Student: What is the starting design, and how does it sit on its target?

The target, a small primase-like protein from Thermoplasmatales archaeon E-plasma: MQVPVLVEGNHDVEALREIGFKGHIIKINRGLSLDIFAEKIARNFPDVIILMDFDRKGKSIKERLVILLKSYGCNINGDLWDFIMKNYNIKSVEDIPWLVRKVLSDSEFGIKNRF

The starting design, an 84-residue minibinder: VSEEELIEKFYKAIRKYKKVSKKDLSSYDWLAFFYLKLLFGIAVKKKNLKALKKIIEAFESLLSSDSSDSSEIFKKIEEAVFNQ

The predicted pose of the binder on its target:
Amino acid sequence: MQVPVLVEGNHDVEALREIGFKGHIIKINRGLSLDIFAEKIARNFPDVIILMDFDRKGKSIKERLVILLKSYGCNINGDLWDFIMKNYNIKSVEDIPWLVRKVLSDSEFGIKNRF
Amino acid sequence: VSEEELIEKFYKAIRKYKKVSKKDLSSYDWLAFFYLKLLFGIAVKKKNLKALKKIIEAFESLLSSDSSDSSEIFKKIEEAVFNQ
């Protein structure tokens, strides 16, 4: 069973596909309250990965979703979000392909296009 | 063991990963491999050979294993990368 990655929008989905992620991606549904959205997610998925934007708004959404998803019995993984937030200065999941290219550009020892 | 030898070894591990990534990897496994690639890039830039070795070992372990959450191992690798 694929654990879904929760993201904010269409450009985030495209960014994850660009770097080769082929798993399940679910966008926040802006037509629903976060409570209703979280309940629907928890009913279908026992585990989720959260990858909101790396700014104040994204952090706020992540914090609210963590509380709500836990209340519905869903396990949440934010480890990649925490790592990127701690160690890099990008604001959006959309910027992840640029981050990957920068890492390749800073490496002189032949890491290929598919880093 | 030289840095260049470690980079070549990591490249071989990436080649094996590309074969595996044609299959249905779990989201956790894909993200773990992605995280290790980012850490490897940082360790190369810092010229941190100890961290490079640990990252390669973790990457190869994930390639041969069909389990599990390795959060503690990743925390130790992070510490090795950033404490030198």

Tutor: It leans mainly on its second helix. Binder S27 and Y28 lie by target V3, W30 and F34 meet a hydrophobic patch around target I19, and Y35, L38 and L39 gather on target F83. All structures and outcomes here are computed, and none is measured.

Student: What does the first round, K18M/E78Q on the binder, do?

Tutor: It comes out behind in the prediction, with no reliable pose. Binder K18 only grazes target R114, and binder E78 skims target F83, K86 and N87. Both charges go at once, so neither change can be singled out.

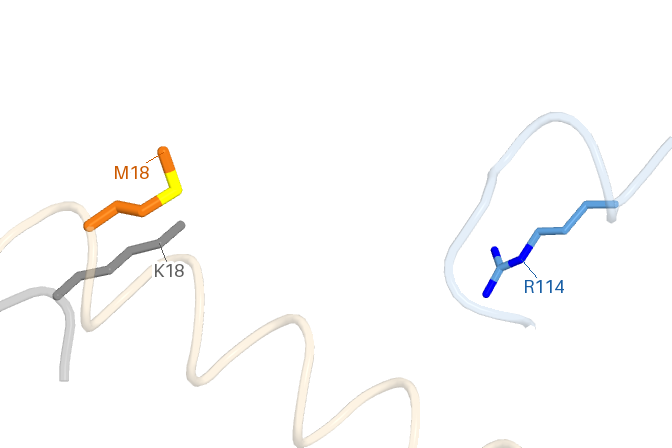
K18M near target R114, with the old side chain gray, the new one orange and target residues blue. In every panel, a dashed line is a polar contact in that particular model; a bond that most other predictions lack is treated as absent in the text.

Student: And F82Q?

Tutor: Predicted binding is about the same. In the binder's fourth helix, a ring resting on target N87 becomes an amide hydrogen-bonded to it, apparently an even trade.

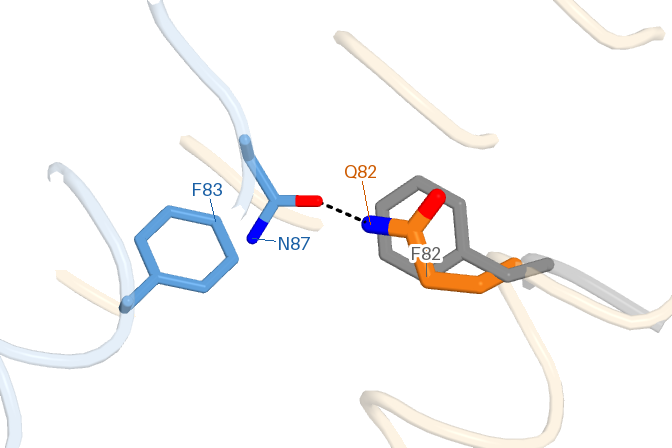
F82Q with target F83 and N87.

Student: What about F34L?

Tutor: The modelled interaction gets much stronger, and this becomes the working design. Phenylalanine touches target I19, L80, I96 and V100, while leucine keeps L80 and I96. Binder W30 gains target L16, and binder L38 gains target I84, though contacts with target F109 go. Perhaps a smaller side chain lets the helix settle better.

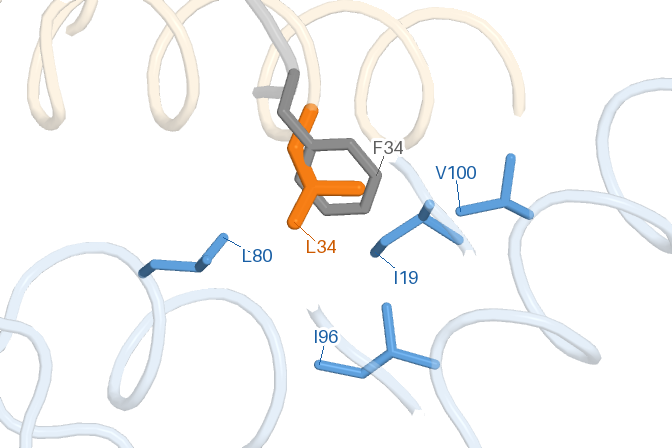
F34L among target I19, L80, I96 and V100.

Student: What happens with L34Q?

Tutor: The prediction hardly moves, so leucine stays. Glutamine only brushes target I19, L80 and V100, while binder K37 and L38 find extra packing. Since a polar residue does about as well, shedding the ring may matter more here than being hydrophobic.

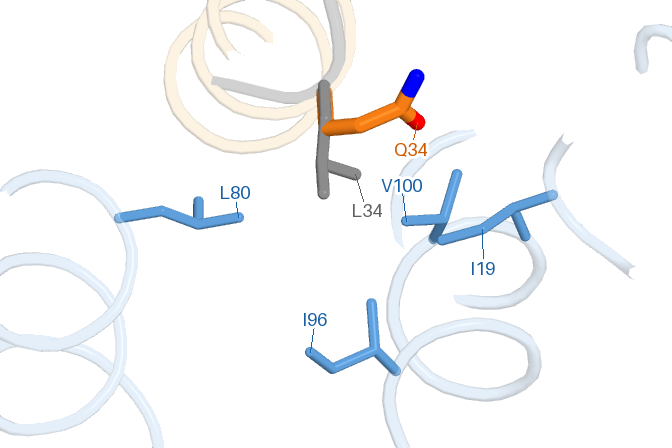
L34Q among target I19, L80, I96 and V100.

Student: And L38E?

Tutor: It is predicted to impair binding severely, and no dependable pose emerges. Binder L38 nestles among target F83, I84, Y88 and L99. Burying a charge in that greasy pocket is probably too costly.

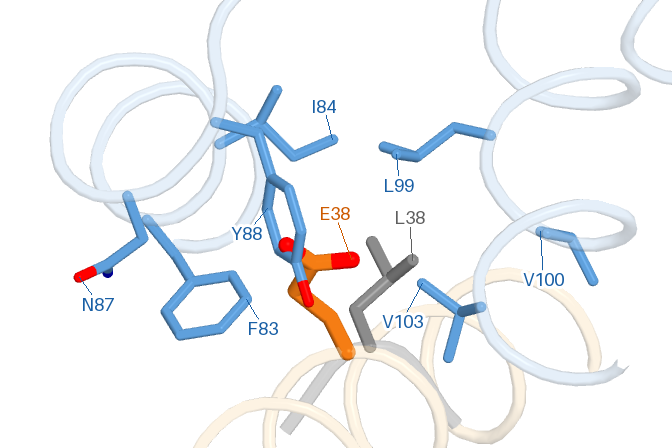
L38E laid onto the earlier design's pose, with target residues including F83, I84, Y88 and L99.

Student: How does L31Y fare?

Tutor: The modelled interaction gets weaker. Tyrosine keeps leucine's contacts with target I49 and L80 and adds hydrogen bonds to target N77 and the backbone of D79 and L80. However, binder S27 loses its backbone bond to target Q2, so accommodating the ring may strain the nearby fit.

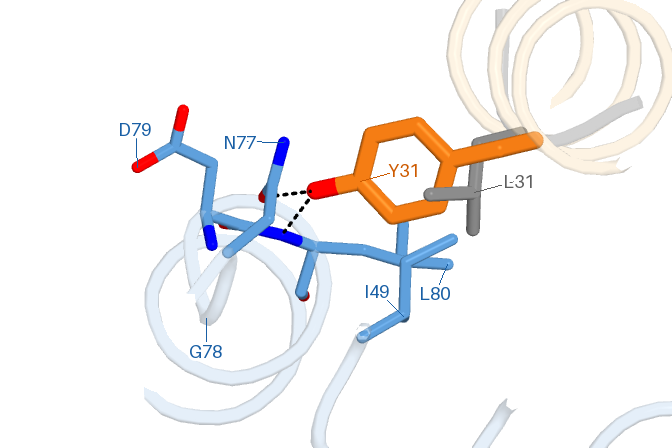
L31Y with target I49, N77, D79 and L80.

Student: What about W30F/L31M?

Tutor: The pair comes out ahead in the prediction and joins the working design. Binder F30 covers target I19, G20 and F21, giving up tryptophan's contact with L16 and its hydrogen bond to the I19 backbone. Binder M31 moves from target I49 and L80 to V5, F21 and L51. A compact ring and a flexible chain may fit well together, but their shares cannot be separated.

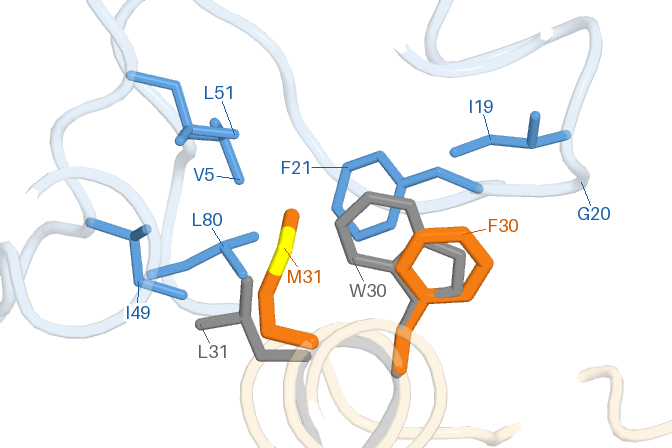
W30F/L31M with target residues including V5, I19, F21 and L51.

Student: And Y35M?

Tutor: Predicted binding stays roughly level. Methionine keeps tyrosine's contact with target F83 and adds D79 and L80, but binder M31 leaves target L51 and binder L34 leaves target I96. Gains and losses seem to cancel.

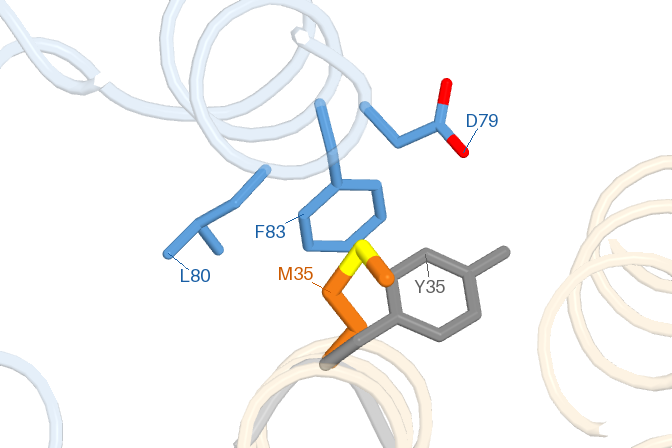
Y35M beside target D79, L80 and F83.

Student: What does I7V do?

Tutor: It makes little difference to the prediction. In the binder's first helix, isoleucine just grazes target S107, and valine rests on target I111 instead. Neither branched side chain seems to have the advantage.

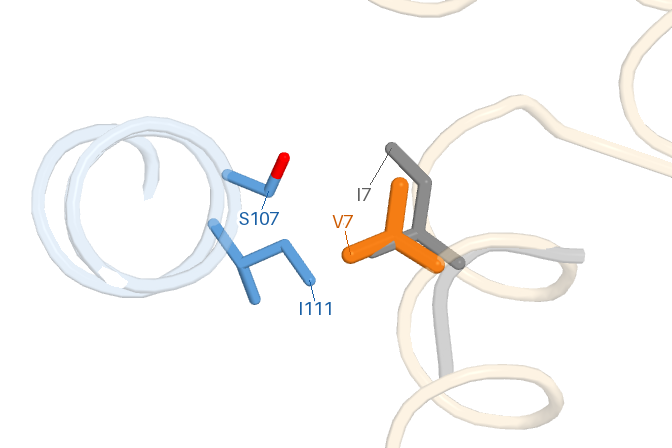
I7V near target S107 and I111.

Student: And F10Y/F82W?

Tutor: Together they are predicted to impair binding. Binder residue 10 loses its faint touch on target L104, while W82 keeps the packing on target N87 and adds a hydrogen bond. Binder K75 even gains a salt bridge to target D79, so the contacts do not explain the setback.

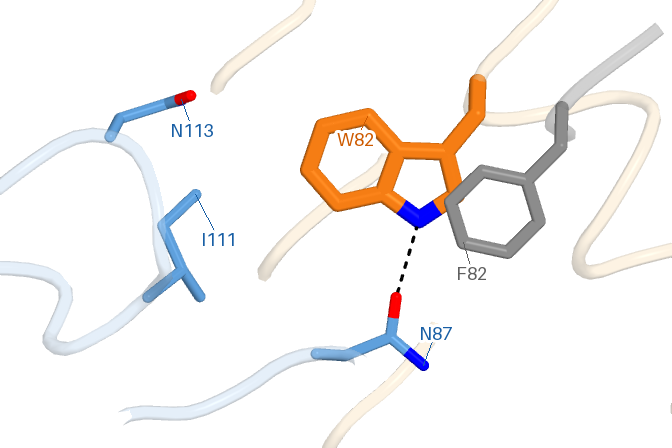
F82W with target N87, I111 and N113.

Student: How about F30L?

Tutor: That comes out behind in the prediction. The ring spans target I19, G20 and F21, whereas leucine reaches only F21, and binder M31 slips from target V5 and L51 toward L80. A flat aromatic face probably covers this patch better.

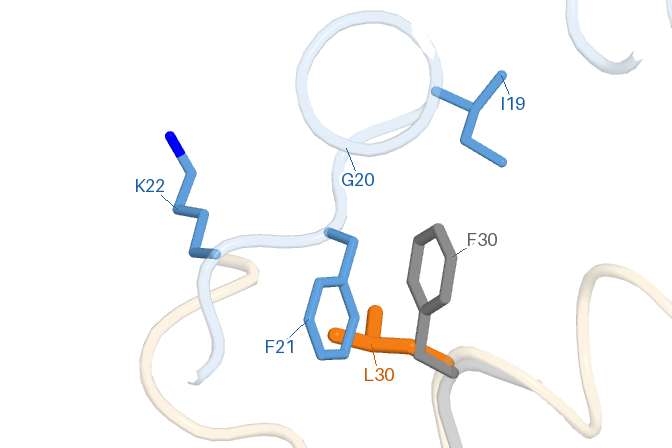
F30L beside target I19, G20, F21 and K22.

Student: What comes of Y11P?

Tutor: The modelled interaction weakens. Tyrosine lightly touches target E108, and proline has no lasting contact. Other binder residues gain packing, so the likelier cause is proline disturbing the first helix, as it lacks the backbone NH that helical hydrogen bonding needs.

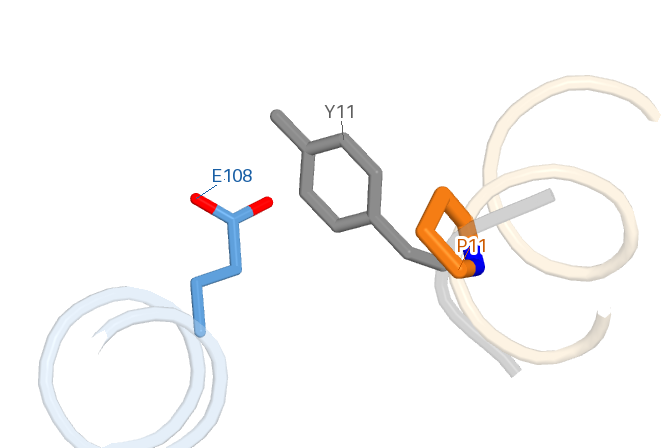
Y11P near target E108.

Student: And I7M?

Tutor: It is predicted to improve binding, and the working design takes it on. Methionine settles against target S107, which isoleucine only skims. Binder I14, M31 and F74 gain target L104, L80 and D79 respectively, while binder F82 leaves target N87. The longer, unbranched chain may offer reach that isoleucine and valine lack.

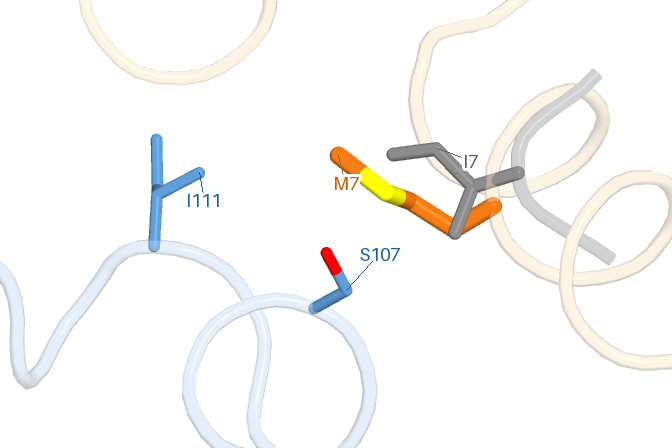
I7M near target S107 and I111.

Student: What about L25R/K47R?

Tutor: In the prediction, this pair falls behind. Both lie in binder loops: residue 25 grazes target Q2 before and after, and residue 47 has no steady partner. Binder K22 loses its backbone bond to target K22, and binder M31 loses target F21, but why is unclear.

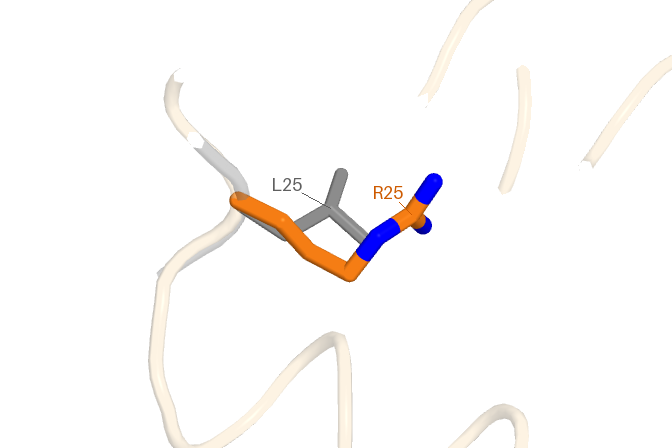
L25R, with no target residue close enough to be drawn.

Student: And S27I/K45D?

Tutor: The modelled interaction gets far weaker. Binder S27 hydrogen-bonds to the backbone of target V3; isoleucine cannot, though it adds packing on target V5 and I49. The pose shifts, and binder Y28 loses target I49 and N77. Binder residue 45 has no stable contact either way. Crowding at 27 is plausible, but the charge reversal could also contribute.

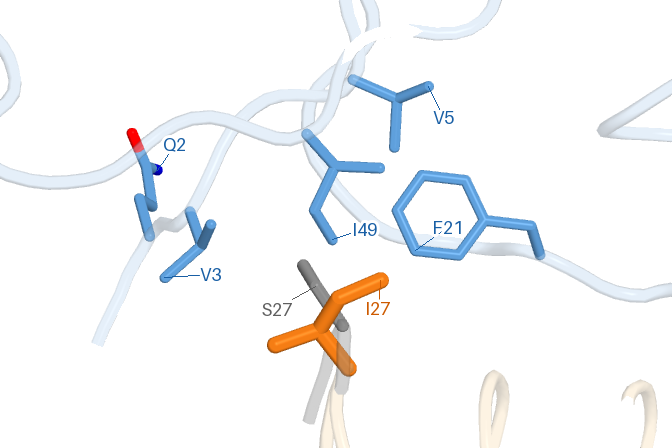
S27I with target Q2, V3, V5, F21 and I49.

Student: What does F10Y do alone?

Tutor: It comes out far behind in the prediction. Tyrosine packs against target L104, which phenylalanine only brushes, but binder M7, I14 and L34 lose target S107, L104 and I19 respectively. The added hydroxyl may unsettle the first helix, consistent with the earlier paired change.

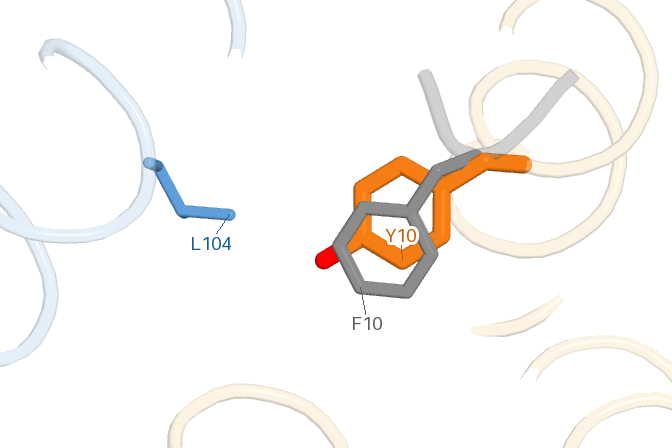
F10Y beside target L104.

Student: Which design is best overall?

Tutor: The one carrying I7M/W30F/L31M/F34L. It is far ahead of the start in predicted binding, with a confidently modelled interface.

Its sequence: VSEEELMEKFYKAIRKYKKVSKKDLSSYDFMAFLYLKLLFGIAVKKKNLKALKKIIEAFESLLSSDSSDSSEIFKKIEEAVFNQ

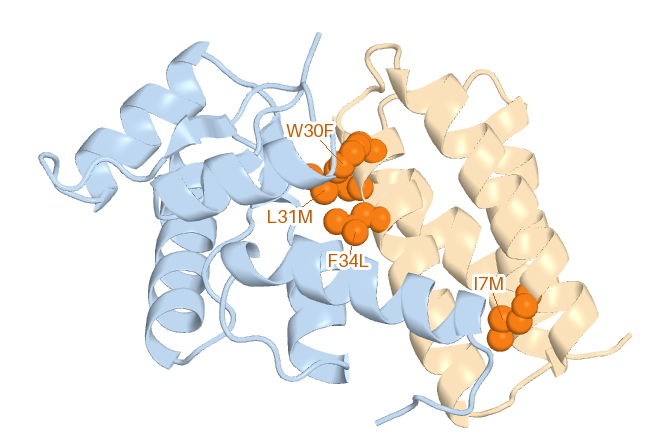
The final complex, with the target pale blue, the binder pale orange and side chains that differ from the start as orange spheres.

Student: So what does this target want from a binder?

Tutor: The predictions favor a closely fitted, largely hydrophobic second helix. They favor phenylalanine at binder 30 over target I19, G20 and F21, paired with methionine at 31, something smaller than phenylalanine at 34, and leucine at 38 in the pocket by target F83 and Y88. Small, hydrogen-bonding S27 and aromatic Y28 hold one end, and methionine at 7 reaches target S107. Binder positions 35 and 82 tolerate the alternatives tried singly.

They disfavor a negative charge at 38, tyrosine at 10 or 31, leucine at 30, proline at 11 and, less certainly, bulk at 27. Extra hydrogen bonds or packing at one position do not ensure stronger predicted binding, especially when neighbors lose their hold.